The starting design was a 123-residue nanobody (VHH) directed at a KTSC domain-containing protein. All structures and binding outcomes described here were computed, and none was measured.

Target sequence: MQFVGFEVKTLVREYTFRVREPLVDPREFTLTITNQAFNDHRVRYQDAPDVCSAKLRRELATYANHPPGTHYRITDADLDDYRSAHAPRKGRMGFGRKPLGNH

Starting design: EVQLVESGGGLVKPGGSLRLSCAASGFTFSIARMAWFRQAPGKEREFVSAISRNGGTVYADSVKGRFTISRDNAKNSLYLQMNSLRAEDTAVYYCAAYRRISSGGYYSEGPVWGQGTLVTVSS

This is the structural model for those sequences.
């Protein structure tokens, strides 16, 4: 799975990924995060590609690499899943990037 | 208007065979990535098989060796030959089409779904 880049749209940021499949033509996937999710601090801009990648990896695993869709919207549940998987190790680190939290 | 119309579903005994067809219209079939999915009652839609524009194929592990996907670009048609059918193959079978190739050669649009055709495998 390869992250291609993103595009800023009116209400969302759209993240594009490319997936190669054995023996068949490769597919391109787009995943969107609402501007509101960023404005409400439910996700950081630097974490957004990883949030989208985690969602797409889950879809690929669920459907044995052949998910039916090509366009996905990141939901609050997807953001919650990301935060649960990336909870702060100690919570006392004052340096570097802040981890995505539920607060 | 893009349309996919499946046919060939029915009731068959275990060990039997069926051939599904999908008639396509409203797009350039010969360059589309085509697939079959299925959905059993109470379950999520699952992948069955796909075929590239150039004839390369992929199958879900559960159907390898029993099912054969094929396409006929002259007839704008997709097929699924299903042999050695089992009760767990009972589902509504859906044709799917993926279109638009990005500048990097990647399919970026789809799926467009057919209405489905019911396959029931029962004694």
């Amino acid at each position: 799975m390869q992250f291609v880049g993103f595009e800023v749209k009116t209400l969302v940021r759209e993240y594009t990924f490319r997936v190669r499949e054995p023996l068949v033509d490769p597919r391109e996937f787009t995943l969107t995060i609402t501007n509101q999710a960023f404005n409400d601090h439910r996700v950081r801009y630097q974490d957004a590609p990883d949030v989208c990648s985690a969602k797409l990896r889950r879809e690929l695993a669920t459907y044995a690499n052949h998910p039916p869709g090509t366009h996905y919207r990141i939901t609050d549940a997807d953001l919650d899943d990301y935060r649960s998987a990336h909870a702060p190790r100690k919570g006392r680190m004052g340096f570097g990037r802040k981890p995505l939290g539920n607060h | 208007e893009v349309q996919l119309v499946e046919s060939g579903g029915g009731l068959v005994k275990p060990g039997g065979s069926l051939r599904l067809s999908c008639a396509a219209s409203g797009f350039t079939f010969s360059i589309a990535r085509m697939a079959w999915f299925r959905q059993a009652p109470g379950k999520e839609r699952e992948f069955v098989s796909a075929i590239s524009r150039n004839g390369g194929t992929v199958y879900a592990d559960s159907v390898k060796g029993r099912f054969t996907i094929s396409r006929d670009n002259a007839k704008n048609s997709l097929y699924l030959q299903m042999n050695s059918l089992r009760a767990e193959d009972t589902a509504v079978y859906y044709c799917a089409a993926y279109r638009r190739i990005s500048s990097g050669g990647y399919y970026s649009e789809g799926p467009v779904w057919g209405q489905g055709t019911l396959v029931t495998v029962s004694s």

Residues are numbered sequentially along each chain, not by an antibody scheme. The nanobody sat mainly across two stretches of the target. Along the first, target V24 to E28, binder Y107 in CDR3 paired its backbone with target P26 and E28, while binder Y106, R33 and CDR2 added contacts nearby. Along the second, target Y63 to T70, binder F37, P111 and W113 gathered around target P68, and binder F47 and V58 lay against target H66. Each mutant was made from the best design so far, called the template.

## Mutant 1: V58F

Binder V58, in CDR2, rested against target V24 and H66. Modelling of V58F against the target placed it below the template, so valine stayed. The phenylalanine kept target H66 but traded V24 for E21. Binder R100 gained a salt bridge to target D25, while binder R53, Y106 and Y107 lost contacts with target D25 or P26. In this background, the ring may have disturbed the fit along that loop.

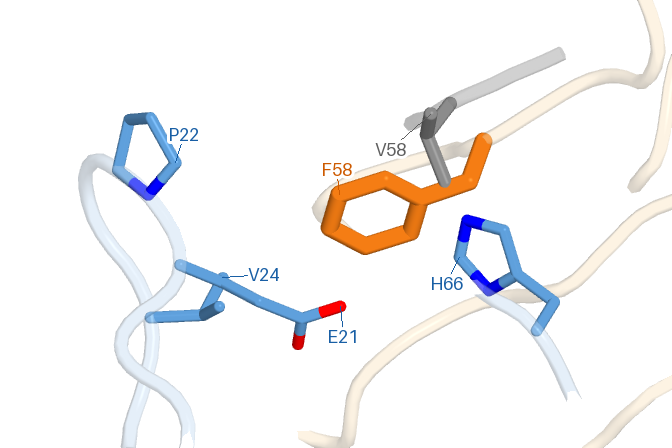
V58F near target E21, P22, V24 and H66, with the old side chain in gray, the new one in orange and target residues in blue. These views use one predicted model apiece and draw its polar contacts as dashes; the text follows the consensus of the predictions, so the two can differ.

## Mutant 2: Y98A

Binder Y98, in CDR3, lay against target R27 and T70 and hydrogen-bonded to the backbone of target P68. The Y98A variant's predicted binding was far weaker than the template's, and it was dropped. It could not be placed reliably on the target. Tyrosine had spanned both target stretches, which a lone methyl group presumably could not do.

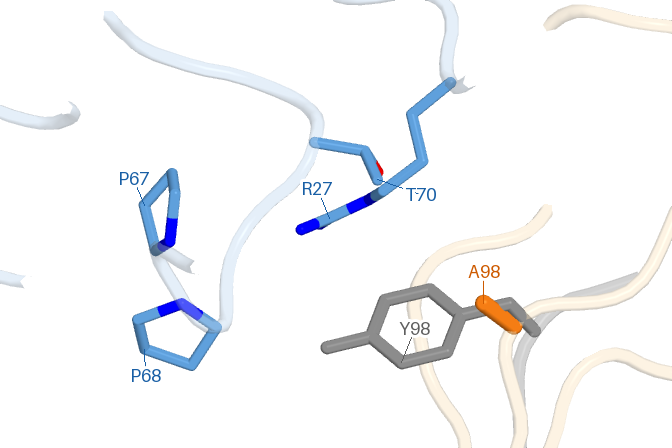
Y98A laid onto the earlier design's pose, with target R27, P67, P68 and T70.

## Mutant 3: E109L

E109L replaced a CDR3 glutamate that only grazed target T70 and H71. Predicted binding was essentially unaffected, and the template was retained. Leucine brushed target H71, while binder R53, V58 and Y106 lost contacts with target D25, V24 and R18, respectively. Neither the charged nor the hydrophobic side chain engaged the target much, which may be why the exchange mattered little.

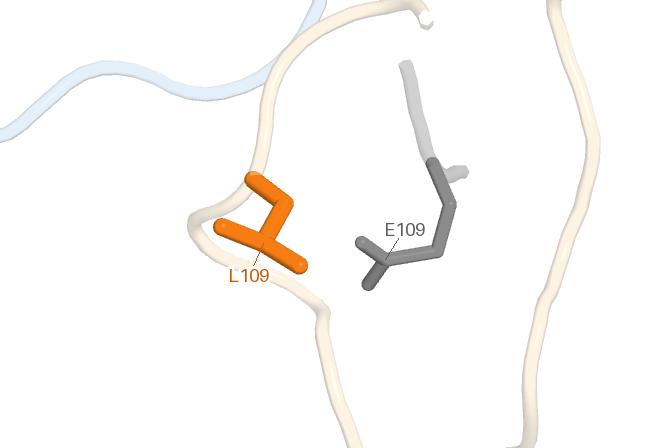
E109L with the old binder laid onto the new pose and no target residue close enough to draw.

## Mutant 4: G110A

Binder G110, in CDR3, made a backbone hydrogen bond to target T70. Swapped into the template, G110A severely impaired modelled binding and was not kept. No dependable bound arrangement emerged. Glycine permits close approaches and backbone angles that other residues disfavor, and either property could have mattered here.

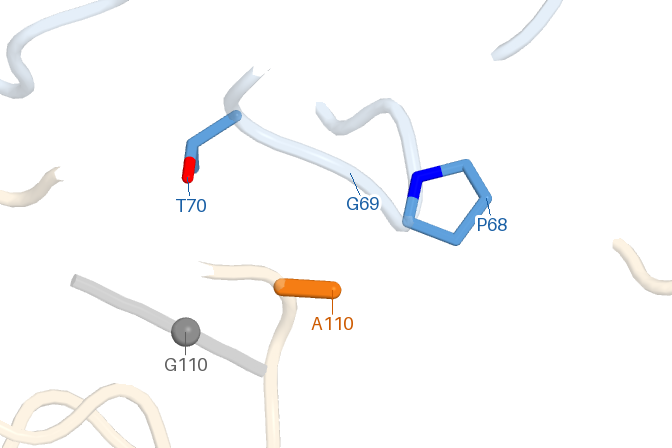
G110A beside target P68, G69 and T70.

## Mutant 5: P111I

Binder P111, in CDR3, sat against target P68. For predicted binding, P111I was highly detrimental, and proline stayed. The mutant's position on the target was uncertain, so no new contacts could be assigned. Isoleucine is hydrophobic but lacks the ring that restrains proline's backbone, and that restraint may have shaped the end of CDR3.

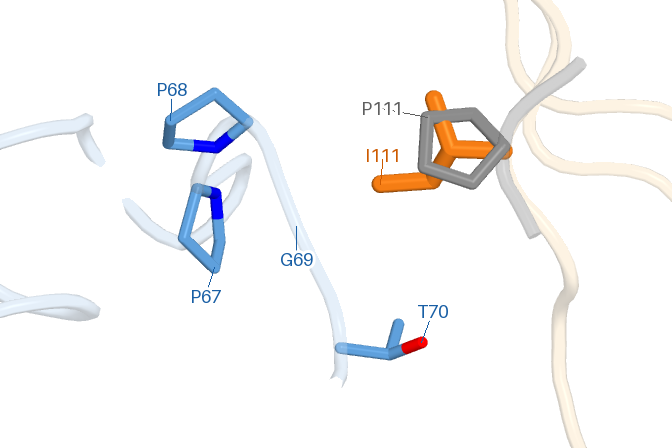
P111I with target P67, P68, G69 and T70.

## Mutant 6: G110K

G110K put a long, positively charged side chain on the binder glycine whose backbone bonded to target T70. Once it was introduced, the nanobody became a weaker binder in the prediction, and the template stood. Lysine leaned on target H71, but the hydrogen bond was gone and binder P111 no longer met target P68. The new contact apparently did not repay those losses.

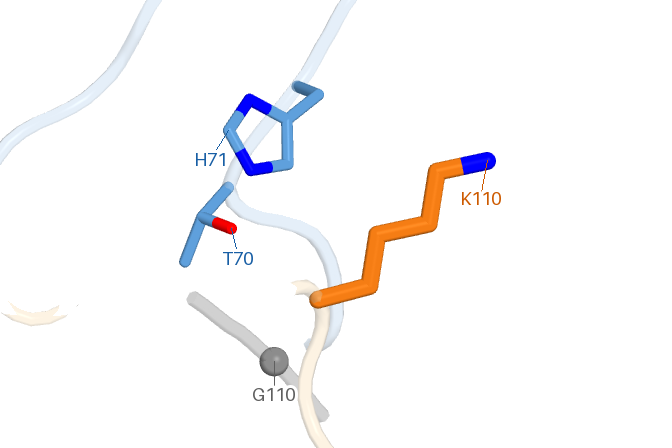
G110K next to target T70 and H71.

## Mutant 7: P111A

P111A put a small side chain in place of the binder proline that touched target P68. Modelling placed it far below the template, and it was discarded. There was no trustworthy pose to inspect. Since alanine and isoleucine both fared badly, the loss of proline seemed a likelier cause than excess bulk.

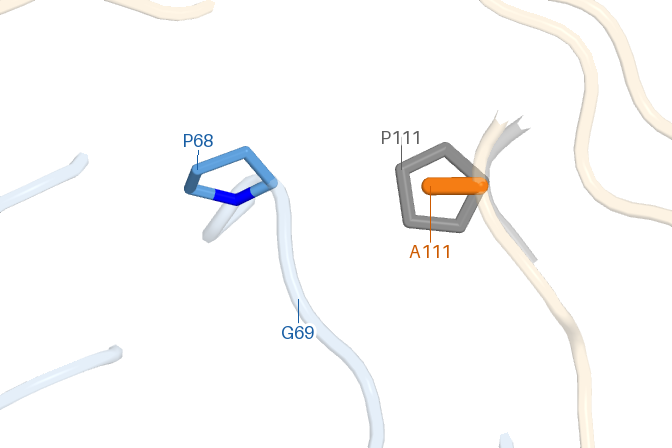
P111A with target P68 and G69.

## Mutant 8: R33W

Binder R33, in CDR1, lay against target R27, bringing two positive charges close together. When R33W was assessed, its computed binding was far weaker than the template's, so arginine stayed. The mutant found no well-defined placement, leaving the cause open. Any benefit from removing the charge repulsion may have been outweighed by the difficulty of fitting a broad, rigid ring.

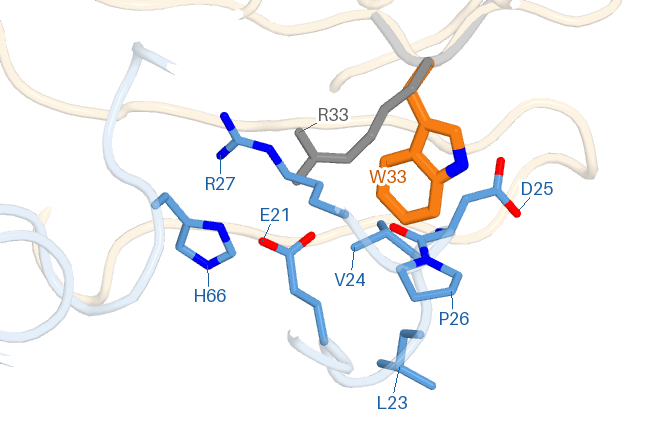
R33W laid onto the earlier design's pose, with target E21, L23 through R27, and H66.

## Mutant 9: I51M

I51M changed a CDR2 residue that had no consistent contact with the target. Predicted binding was enhanced, and this mutant became the template. Methionine made no consistent contact either, and binder E44 lost its hydrogen bond to target Y63, so the contacts did not explain the gain. An unbranched side chain might have let CDR2 settle differently.

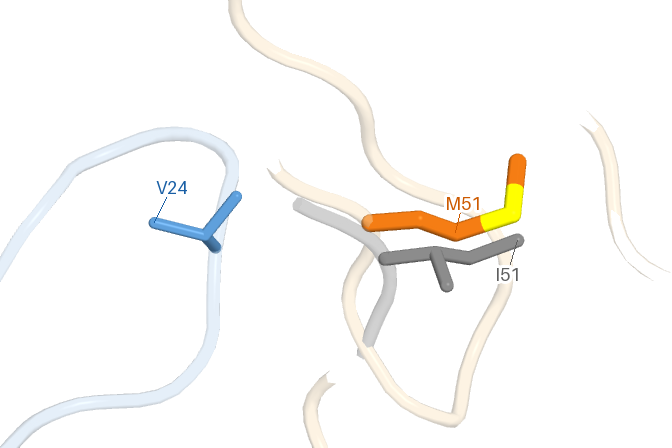
I51M shown with target V24.

## Mutant 10: G110T

In the template, now carrying M51, binder G110 still bonded through its backbone to target T70. Swapping in G110T greatly impaired predicted binding, and glycine was kept. Threonine preserved the bond, but binder R33, S52 and V58 lost their packing against target R27, V24 and L23, respectively. The bond alone was evidently not enough. All three replacements pointed to a need for glycine's particular geometry, though not to a simple size limit, since the long lysine cost less.

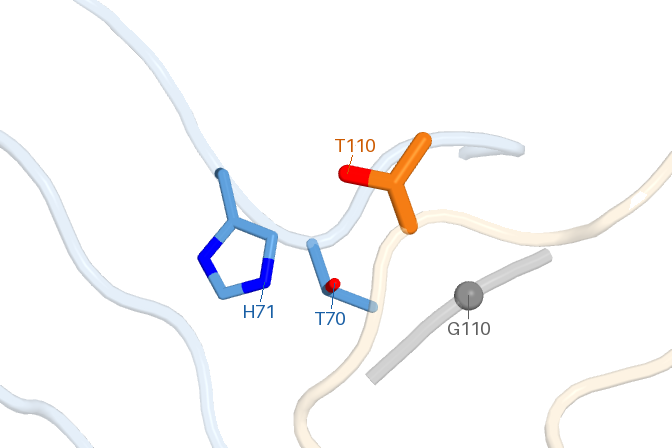
G110T beside target T70 and H71.

## Mutant 11: S108T

Binder S108, in CDR3, touched target E28. For modelled binding, S108T was detrimental, and it was not carried forward. Threonine kept that contact and added a backbone hydrogen bond to target H71, while binder Y98 gained packing against target T70. However, binder R33, S52 and V58 lost the same contacts as with G110T. The extra methyl may have favored one target stretch at the other's expense.

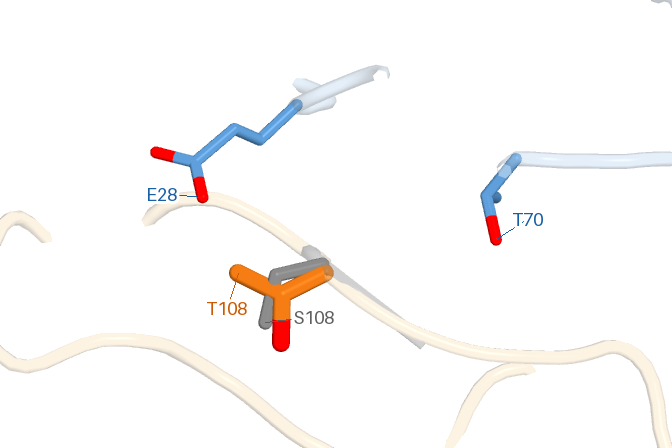
S108T with target E28 and T70.

## Mutant 12: Y107F

Binder Y107 rested on target D25 and paired its backbone with target P26 and E28. Once Y107F removed its hydroxyl, the nanobody was predicted to be a much weaker binder, and tyrosine stayed. Phenylalanine lost those contacts and only skimmed target H71. Binder R53, V58 and Y98 gave up contacts along the first target stretch, while binder F37, E44 and Y98 gained some along the second. The hydroxyl, which had probably supplied a hydrogen bond to target D25 in the starting design, may have helped align CDR3.

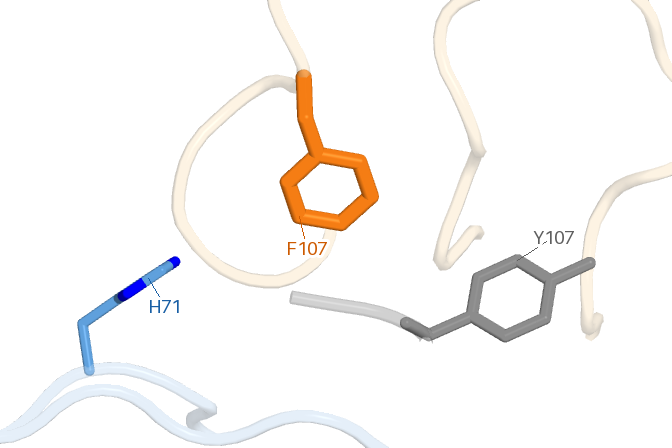
Y107F with target H71, the old binder laid onto the new pose.

## Mutant 13: R53N

Binder R53, in CDR2, held target D25 through a backbone hydrogen bond and a salt bridge. Modelling put R53N far below the template, and it was set aside. Asparagine scarcely reached target D25, and binder V58 came away from target L23 and V24. Binder Y98 lost target R27 and gained T70. A shorter, neutral side chain probably could not keep CDR2 close to the acidic residue.

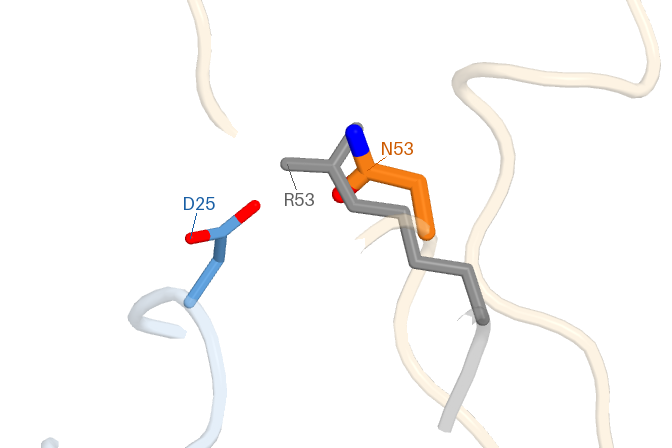
R53N near target D25.

## Mutant 14: P111L

P111L offered a larger, more flexible side chain where the binder's proline met target P68. This variant's predicted binding was far weaker than the template's, and it was dropped. Leucine touched target P68, G69 and T70, but the pose shifted. Binder E44 and E109 gained hydrogen bonds to target Y63 and E28, while binder R53 and Y98 lost theirs to target D25 and P68. As with isoleucine and alanine, the likely problem was the missing proline ring and the loop shape it supported.

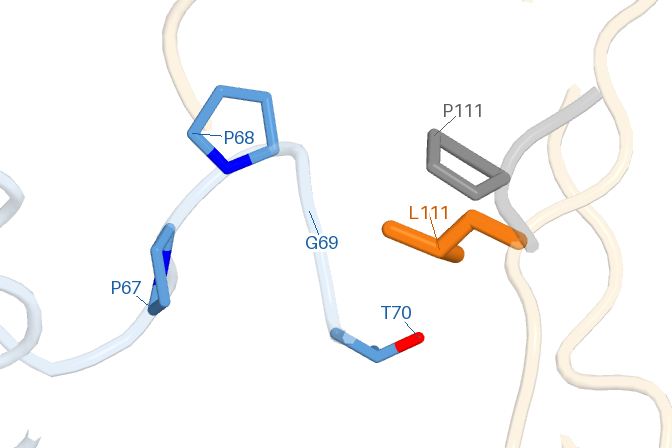
P111L alongside target P67, P68, G69 and T70.

## Mutant 15: V58F

With M51 present, binder V58 lay against target L23, V24 and H66. Swapped into this template, V58F boosted predicted binding, and the double mutant became the template. Phenylalanine retained all those partners. Binder R33 moved its packing from target R27 to D25, binder Y98 moved from target R27 to T70, and binder S52 lost target V24.

Only I51M distinguished this from mutant 1, where the same mutation had hurt. Methionine may have positioned CDR2 so that the larger ring could cover the target's hydrophobic L23 and V24 instead of reaching toward its E21.

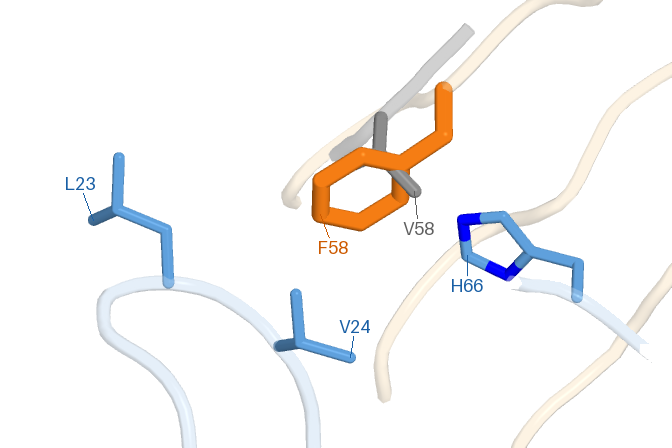
V58F with target L23, V24 and H66.

## Mutant 16: Y106G

Y106G removed a CDR3 side chain that spread over target R18, P26, R27 and E28. Computed binding was sharply diminished, and the template was unchanged. Glycine made only glancing contact with target P26 and E28. Binder R33 returned to target R27, binder S52 regained target V24, and binder R53 exchanged its backbone bond to target D25 for a salt bridge. These adjustments apparently could not replace the ring's broad packing surface.

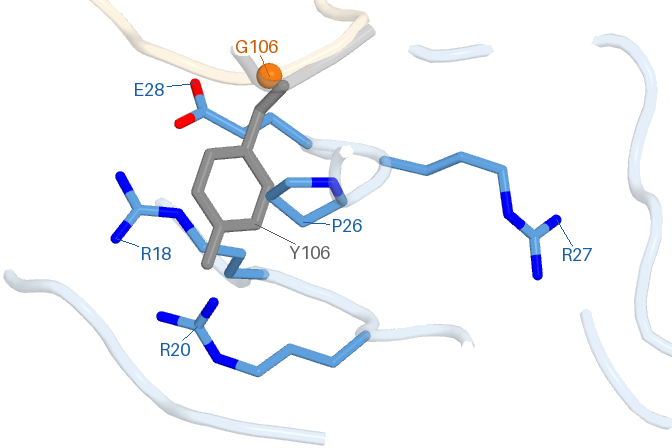
Y106G with target R18, R20, P26, R27 and E28.

## Mutant 17: S52I

Binder S52, in CDR2, made only faint contact with target D25. For predicted binding, S52I was strongly detrimental, and serine stayed. The complex was too uncertain for new contacts to be read. A branched, hydrophobic side chain may have crowded the charged target D25 or distorted CDR2.

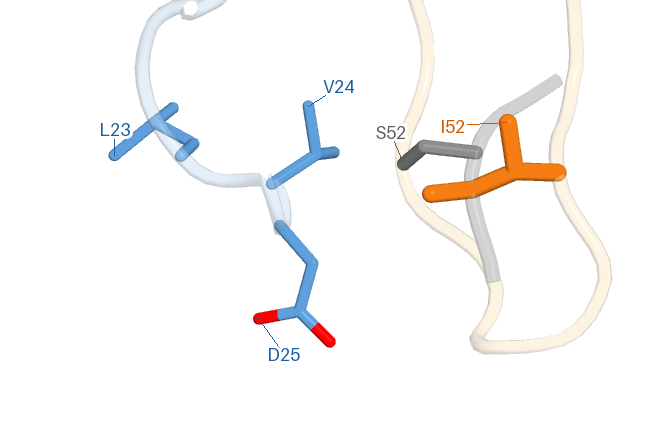
S52I near target L23, V24 and D25.

## The final design and what the target wants

The best design carried I51M and V58F. Its predicted binding was far better than the starting design's, and its interface was modelled with confidence.

Final design: EVQLVESGGGLVKPGGSLRLSCAASGFTFSIARMAWFRQAPGKEREFVSAMSRNGGTFYADSVKGRFTISRDNAKNSLYLQMNSLRAEDTAVYYCAAYRRISSGGYYSEGPVWGQGTLVTVSS

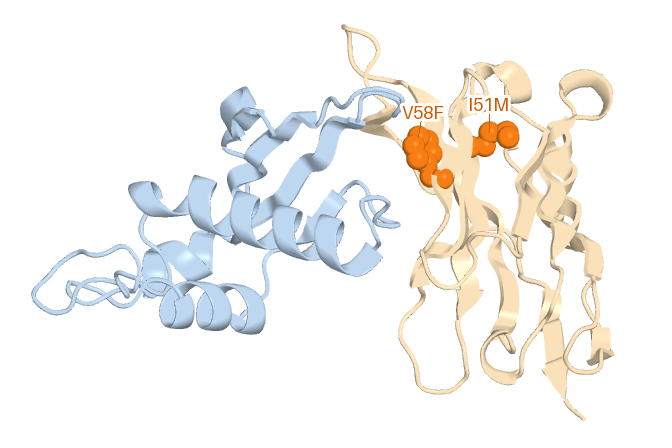
The final complex, with the target in pale blue, the binder in pale orange and the I51M and V58F side chains as orange spheres.

Along target D25 to E28, the predictions favored a broad aromatic side chain at binder 106, tyrosine with its hydroxyl at 107, and a long, positive arginine at 53 facing target D25. Around target P68 to T70, they favored tyrosine at binder 98, glycine at 110 and proline at 111. The binder's framework aromatics F37, F47 and W113 also lined the interface, but were never varied. Against target L23, V24 and H66, phenylalanine was preferred at binder 58, but only with methionine at 51.

The predictions argued against replacing binder G110 or P111, stripping the rings from Y98 or Y106, putting branched residues in place of S52 or S108, or exchanging R33 for tryptophan. Binder E109 accepted leucine without benefit. Overall, they favored keeping both target stretches engaged, with the CDR3 contact residues preserved and hydrophobic packing added through CDR2.